The target, a cupin domain-containing protein from a Spirochaetaceae bacterium: MKSNEIPSFFTVHDLHSETLENGVQRGIFNAPGFQFLEYRFAPGAIFPVHSHEANEQMGLVLEGSIEMTIGDESRELSPGDYYYIPRGVPHGVKTLDKPVRVLDLFSPPREDLKR

The starting binder, an antibody Fv: VH: EVQLQQSGPELVKPGASVKMSCKASGYTFTGFLMHWVKQKPGQGLEWIGYIKPKNGDTKYNEKFKGKATLTSDKSSSTAYMELSSLTSEDSAVYYCARRAGEAYWGQGTLVTVSA VL: DIVMTQSPATLSVTPGDRVSLSCRASQSVGMALHWYRQKSHESPRLLIKYATTLESGIPSRFSGSGSGSDFTLSINSVEPEDVGVYYCQNVSNLTGTFGSGTKLEIK

Predicted starting complex, target first:
């Protein structure tokens, strides 16, 4: 509801929420120095390899399990596991047999997601 | 200590196939992509492709699709490359390499295709 | 396909010289570029990852710069052990296409 002010208190359900073409749901929170996204994936979803040249990224698995590939490293991650992606490093995600929730943090905010 | 130990040299006839190995030790084999690289005598490096040992996913340089087949065996921590329909253009040293974290290269496998 | 073009093909230098090796991509690869040195009869060795990050154990006289489509490997003061062929590699989208190489020789 606030157009130019960042709320001190909020819930995930109040984040900007959108559905991507691959059926992935994305909530968006923007602050001046950082941005976080909450993703929800169906089982067996693939988020193709990509990179962010202007942003470093951290993430946290909240629910389910993912196969995360960062650069040439690959790991299966479970709830409570973190990952960090430096600027420009290619990465991709595959979900396994359960629905997935992931929190991603970007700094600085991605310009394409300031909304 | 990370090591990539490749199989010994191969002398083969045109039209045959050859399968070489790359045994990894000193790290978690399934946690990293394994790349393969060709180098003809006195020439530069050509990227062939990679395999993801965790699940068998591959990516190939278009030039090598149909020529090279990448596989791996998690239980023996070994990656394999098979070259088919050999010609003199396939005579080269072939390297396996781990590119992420610290980089490590195998010692190379010399393939000589001789009538 | 992204073509990686390296220049010069050969560079002859005196120990102590500052040198720069060029790598150009036919399309932007962002920061996804690695640099290697290969000495005669050896496997290649990674020097610089993601355009600017020095690999562990590589001397600080090596540095990388650039992004997008134009990249430079610099050696601040060349030493005799730096003789070899230097390759850039496009690693965008987890690919591995190499440039043609620059041979560094000592006069």
């Amino acid at each position: 509801m606030k157009s130019n002010e960042i709320p001190s208190f909020f819930t995930v359900h109040d984040l900007h929420s959108e559905t991507l073409e691959n059926g992935v749901q994305r909530g968006i929170f923007n602050a001046p120095g950082f941005q976080f996204l909450e993703y929800r994936f169906a089982p067996g979803a693939i988020f193709p390899v990509h990179s962010h040249e202007a942003n470093e990224q951290m993430g946290l698995v909240l629910e389910g399990s993912i196969e995360m590939t960062i650069g040439d490293e690959s790991r299966e991650l479970s709830p409570g596991d973190y990952y960090y992606i430096p600027r420009g490093v290619p990465h991709g995600v595959k979900t396994l047999d359960k629905p997935v929730r992931v929190l991603d943090l970007f700094s600085p905010p991605r310009e394409d997601l300031k909304r | 200590e990370v090591q990539l130990q490749q199989s010994g040299p191969e002398l083969v006839k045109p039209g045959a196939s050859v399968k070489m190995s790359c045994k990894a030790s000193g790290y978690t084999f399934t946690g990293f992509l394994m790349h393969w690289v060709k180098q003809k005598p006195g020439q530069g490096l050509e990227w062939i492709g990679y395999i993801k040992p965790k699940n068998g996913d591959t990516k190939y340089n278009e030039k090598f699709k149909g020529k090279a087949t990448l596989t791996s065996d998690k239980s023996s921590s070994t990656a394999y490359m098979e070259l088919s329909s050999l010609t003199s253009e396939d005579s080269a040293v072939y390297y396996c390499a781990r590119r992420a974290g610290e980089a490590y290269w195998g010692q190379g496998t010399l393939v000589t295709v001789s009538a | 396909d992204i073509v990686m073009t390296q220049s010069p093909a050969t560079l002859s230098v005196t120990p102590g010289d500052r040198v720069s090796l060029s790598c150009r991509a036919s399309q932007s690869v962002g920061m996804a570029l690695h640099w290697y040195r290969q000495k005669s009869h050896e496997s290649p060795r990674l020097l610089i990852k993601y355009a600017t990050t020095l690999e562990s154990g590589i001397p600080s006289r090596f540095s990388g710069s650039g992004s997008g489509s134009d990249f430079t490997l610099s050696i601040n003061s060349v030493e005799p052990e730096d003789v070899g062929v230097y390759y850039c590699q496009n690693v965008s989208n987890l690919t591995g296409t190499f440039g043609s190489g620059t041979k560094l020789e000592i006069k």

The site combined strand residues, including acidic E67, E73 and E76, with loops bearing D72 and the nonpolar V49, V89 and P90. The heavy chain faced the charged part, while the light chain covered the nonpolar patch. Binder residues are prefixed H: (heavy) or L: (light) and numbered sequentially along each chain; target residues have no prefix. All structures and binding outcomes here were computed, not measured. Each variant was built on the working design, the best so far.

The first variant paired H:L33A with L:G30A, and the takeaway was that predicted binding deteriorated sharply. H:L33 had rested against D72 and shared a backbone hydrogen bond with it, while the L:G30 backbone had bonded to E53. The variant could not be placed reliably on the target, so the loss could not be traced to either mutation.

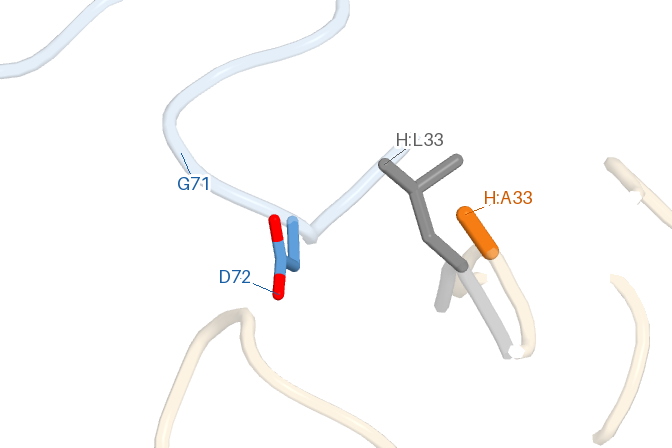
H:L33A near G71 and D72, overlaid on the earlier pose, with the old side chain gray, the new one orange and target residues blue. These views use one predicted model apiece and draw its polar contacts as dashes; the discussion ignores those that don't recur across predictions.

According to the prediction, H:F32Y, H:A100Y and L:L94N together made the binder far worse at holding the target. The original residues had leaned on E73, on D72, and on V49, G71 and P90, respectively. No dependable structure emerged, but tyrosine may have crowded D72, and polar asparagine may have suited the nonpolar patch poorly.

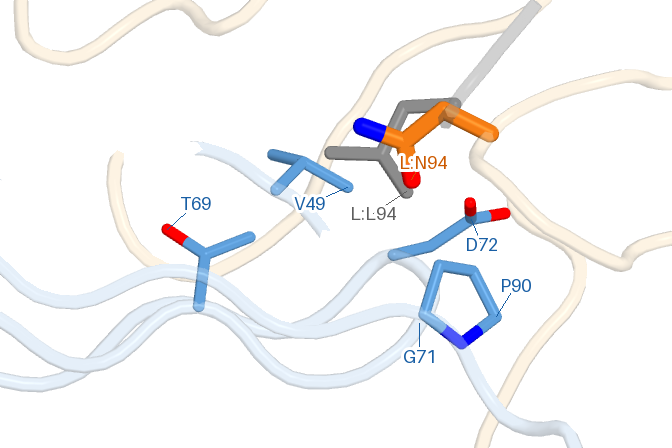
L:L94N beside V49, G71 and P90.

When H:F32S and L:Y50V were made, expected binding went down steeply. Both removed aromatic rings, one from against E73 and the other from against V89 and P90. Smaller side chains plausibly left those surfaces uncovered, although the new binding geometry was uncertain.

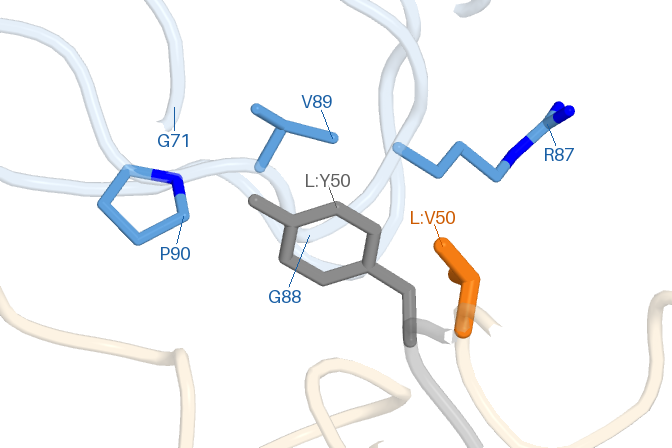
L:Y50V near V89 and P90, overlaid on the earlier pose.

The variant carrying H:F32Y and L:L94W outperformed the working design in predicted binding. H:Y32 kept the contact with E73 and added a hydrogen bond to R75. In the third light-chain loop, L:W94 spread across V49, T69, P90, H91 and G92 and hydrogen-bonded to the G71 backbone. Tryptophan offers both a broad face and a ring NH donor, which leucine lacks. Either mutation could have driven the gain, and both were carried forward.

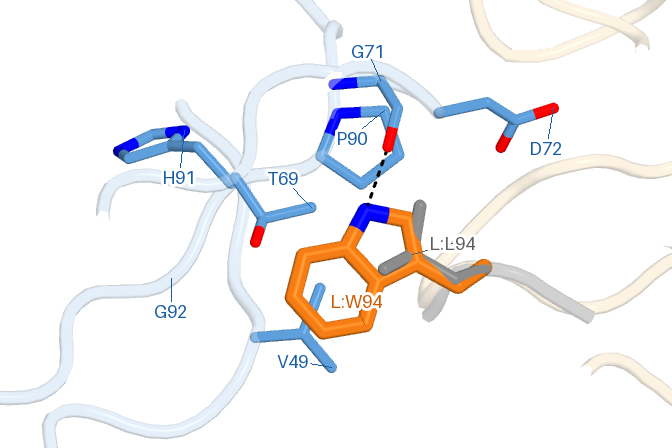
L:L94W among V49, T69, G71, P90, H91 and G92.

For H:T30A, H:L33Q and L:Y50W, the takeaway was a large drop in computed binding. H:T30 had only grazed S74, whereas H:L33 had sat against D72 and L:Y50 against V89 and P90. Disturbing those closer fits seemed the likelier cause, but there was no trustworthy complex to confirm it.

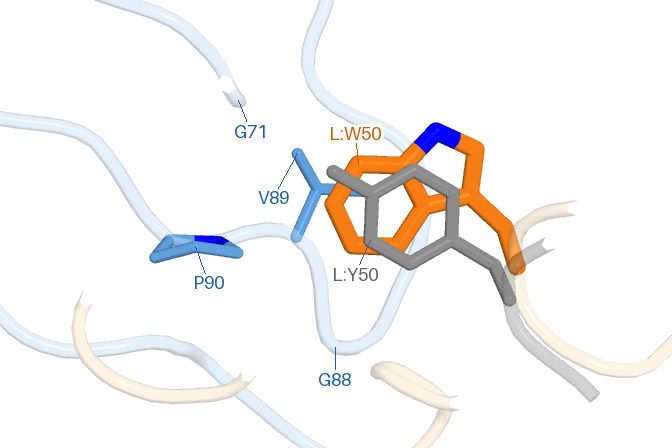
L:Y50W beside G88, V89 and P90.

By the prediction, H:G31A with L:Y50L left the binder much worse at holding the target. H:A31 kept the backbone hydrogen bond to S74 but lost the one to R75, and L:L50 met P86 instead of V89 and P90. Some contacts appeared elsewhere, but the H:K54 salt bridge to E76 and the H:N55 hydrogen bond to E67 vanished. Such scattered changes suggested that the whole binder had shifted.

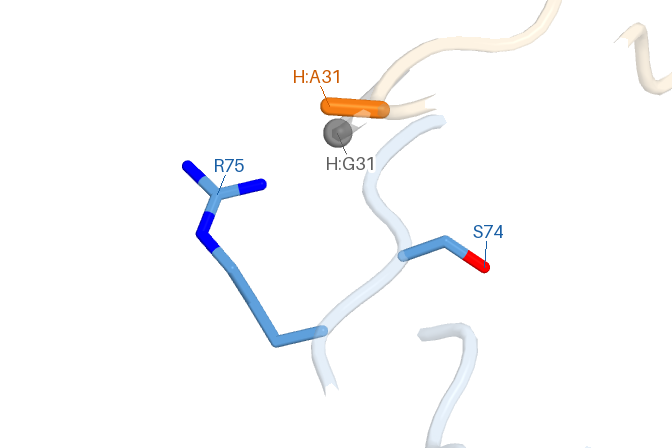
H:G31A next to S74 and R75.

With H:A100F and L:V29R introduced, modelled binding fell a long way. Small H:A100 had nestled against D72, while L:V29 had scarcely reached E53. The variant's placement was unresolved, but as with the earlier tyrosine, a ring at H:100 may have been too bulky.

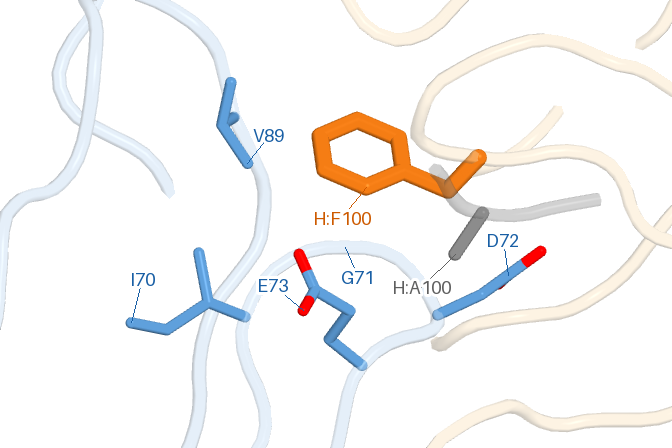
H:A100F near D72, E73 and V89.

A binder bearing H:G31Y and H:Y32I was predicted to underperform the working design by a wide margin. The H:G31 backbone had bonded to S74 and R75, and H:Y32 had engaged E73 and R75. Glycine allows a close backbone approach that tyrosine might obstruct, though no reliable structure was available to test that idea.

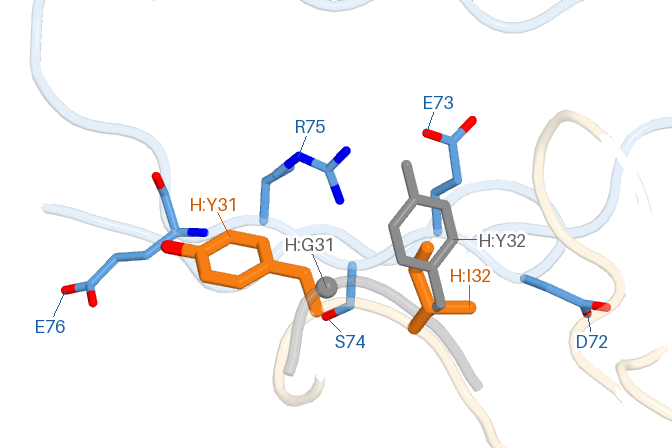
H:G31Y and H:Y32I near E73, S74 and R75, overlaid on the earlier pose.

The takeaway for H:K54N with H:G101K was that predicted binding improved. H:54 traded its salt bridge with E76 for a hydrogen bond to E67. H:G101 had hardly met E73, but lysine lay along it and formed a salt bridge, a natural match for this acidic surface. The pair apparently outweighed a new close approach between the negative charges of H:D57 and E67. Their separate contributions were unknown, and both joined the working design.

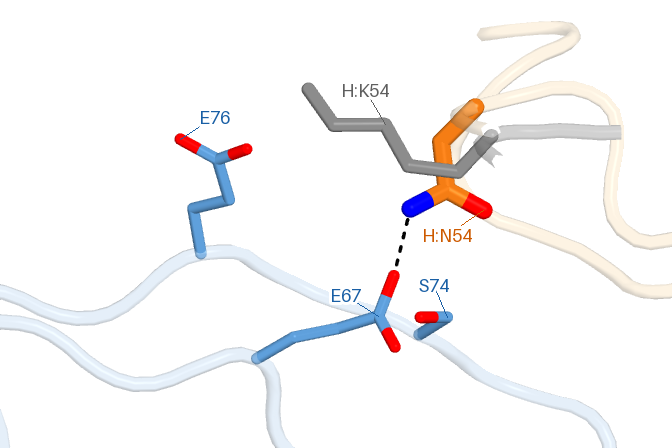
H:K54N with E67, S74 and E76.

According to the prediction, H:K52N, L:A32V and L:W94V greatly weakened the binder's hold. H:K52 had formed a salt bridge with E67 and a hydrogen bond with T69; neutral asparagine offered hydrogen bonds to E67 and S74 instead. L:V94 retained only P90 from tryptophan's wide footprint, while L:32 stayed at the fringe of G88 and P90. Lost charge pairing and lost surface coverage were both plausible causes.

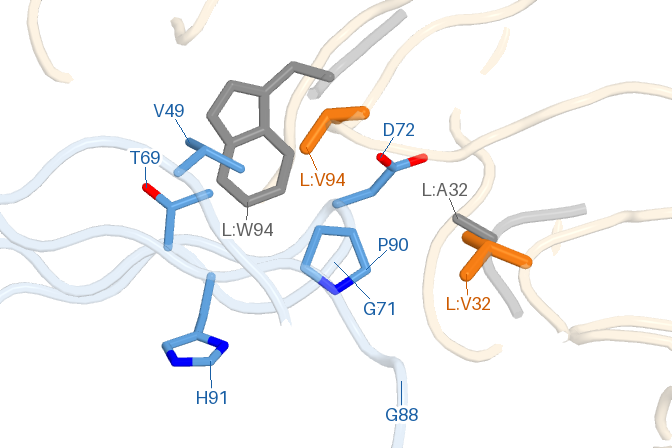
L:W94V and L:A32V near V49, G88 and P90.

When H:L33A, H:N55T and L:W94L were made, predicted binding went down. H:A33 preserved both the backbone bond and the packing with D72, while H:T55 gave up the hydrogen bond to E67. Leucine at L:94 reached only V49 and G71, so its smaller footprint may have contributed.

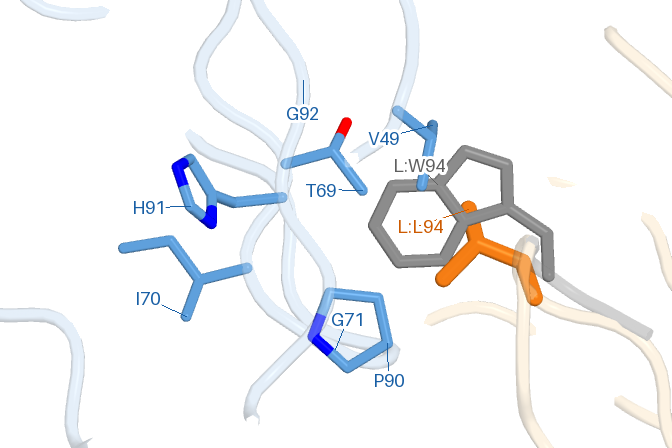
L:W94L among V49, T69, G71, P90, H91 and G92.

The variant carrying H:N55S, L:T52S and L:S92G surpassed the working design in computed binding. H:S55 lost the hydrogen bond to E67, merely brushing it and K94. L:52 had no lasting target contact before or after, and L:92 remained marginal at P90. Those contacts did not explain the gain, but H:N54 acquired a hydrogen bond to E76, and L:W94 one to the P90 backbone. Smaller residues perhaps let their neighbours settle. All three mutations were kept.

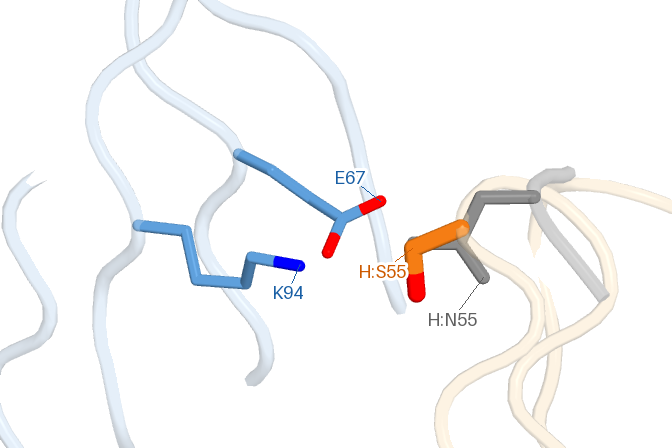
H:N55S near E67 and K94.

For L:V91F with L:W94V, the upshot was weaker predicted binding. Valine at L:94 made no stable target contact, forfeiting tryptophan's packing and its bonds to the G71 and P90 backbones. L:V91 had skimmed P90, and phenylalanine added only glancing contact with G71 and D72, apparently too little to compensate.

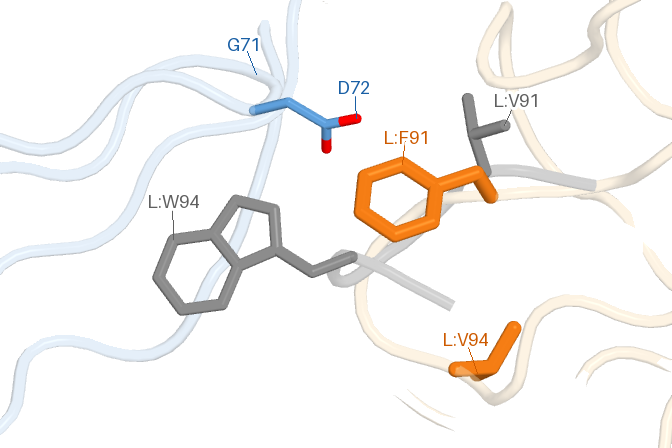
L:W94V and L:V91F near G71 and D72, with the old binder overlaid on the new pose.

The prediction had H:L33G and H:H35Y making the binder far worse at holding the target. Both positions still hydrogen-bonded to D72, and tyrosine now pressed against it while the leucine contact disappeared. Farther off, L:W94 lost its grip on P90 and L:M31 its backbone bond to E53. Redistributing bulk around D72 may therefore have unsettled the light chain.

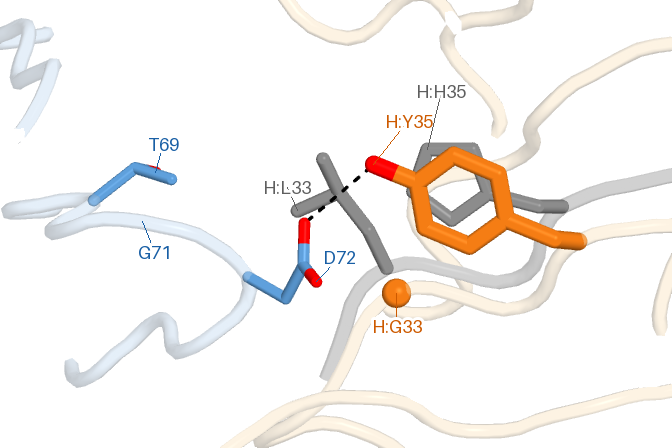
H:L33G and H:H35Y beside T69, G71 and D72.

Once H:D57W, H:R99H and L:W94I were introduced, expected binding plunged. H:D57 had formed a salt bridge with K94, and H:R99 another with D72. The complex could not be modelled with confidence, but neither tryptophan nor mostly neutral histidine would be expected to replace those charges, and isoleucine lacked the reach and donor of L:W94.

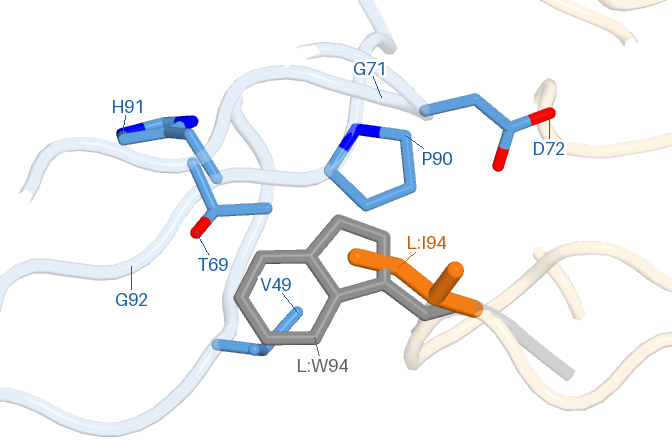
L:W94I among V49, G71, P90 and H91.

A binder with H:Y32K and L:W94N fell far short of the working design in predicted binding. H:K32 gained a salt bridge to E73 but lost the ring's packing and the bond to R75. L:N94 kept only the hydrogen bond to the G71 backbone, and H:N54 let go of E67 and E76. Polar contacts alone seemed a poor substitute for aromatic surface.

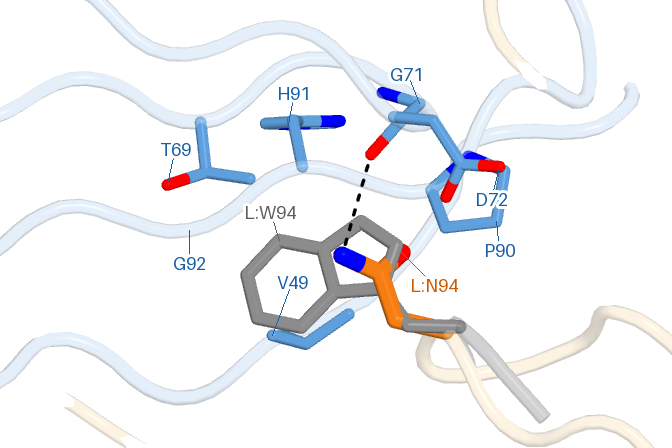
L:W94N near V49, G71, P90 and G92.

The takeaway for H:K52R, H:S55P and H:R99Y was that modelled binding deteriorated severely. H:K52 had held E67 and T69, H:S55 had been peripheral, and H:R99 had paired with D72. Arginine kept the charge at H:52 but changed its shape, proline could have strained the loop, and tyrosine removed the charge facing D72. With no credible bound arrangement, these remained possibilities.

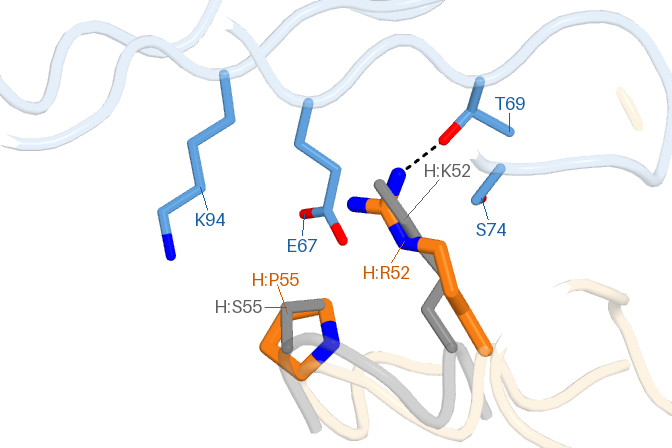
H:K52R and H:S55P near E67, T69 and K94.

The best design overall carried H:F32Y, H:K54N, H:N55S, H:G101K, L:T52S, L:S92G and L:L94W, and was predicted to bind far better than the starting antibody.

Its sequence: VH: EVQLQQSGPELVKPGASVKMSCKASGYTFTGYLMHWVKQKPGQGLEWIGYIKPNSGDTKYNEKFKGKATLTSDKSSSTAYMELSSLTSEDSAVYYCARRAKEAYWGQGTLVTVSA VL: DIVMTQSPATLSVTPGDRVSLSCRASQSVGMALHWYRQKSHESPRLLIKYASTLESGIPSRFSGSGSGSDFTLSINSVEPEDVGVYYCQNVGNWTGTFGSGTKLEIK

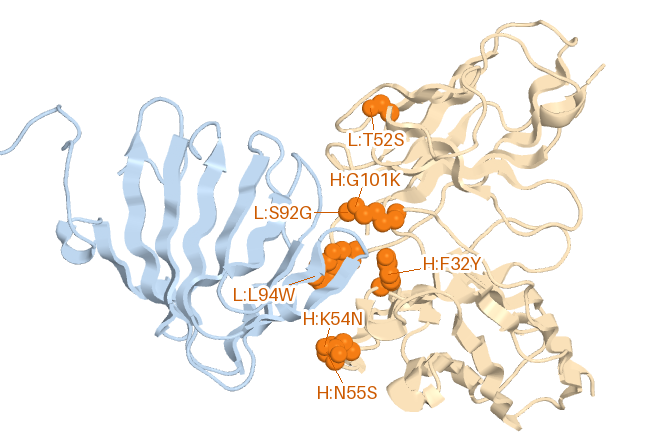
The final complex, with the target pale blue, the binder pale orange and side chains that differ from the start as orange spheres.

Because mutations always came in groups, the preferences at individual positions were inferences. The predictions favored tryptophan at L:94, covering the patch around V49 and P90 while bonding to the target backbone, along with tyrosines at L:50 against V89 and P90 and at H:32 against E73 and R75. They favored positive side chains facing the acids: H:K52 at E67, H:R99 at D72 and H:K101 at E73. Leucine at H:33 and histidine at H:35 completed the fit around D72, and acidic H:D57 paired with K94. Neutral polar residues sufficed at H:54 and H:55, while the closest approaches appeared to need glycine at H:31 and alanine at H:100. The predictions disfavored combinations that shrank the aromatic contacts, added bulk at those two small positions, or stripped the positive charge from H:52 or H:99.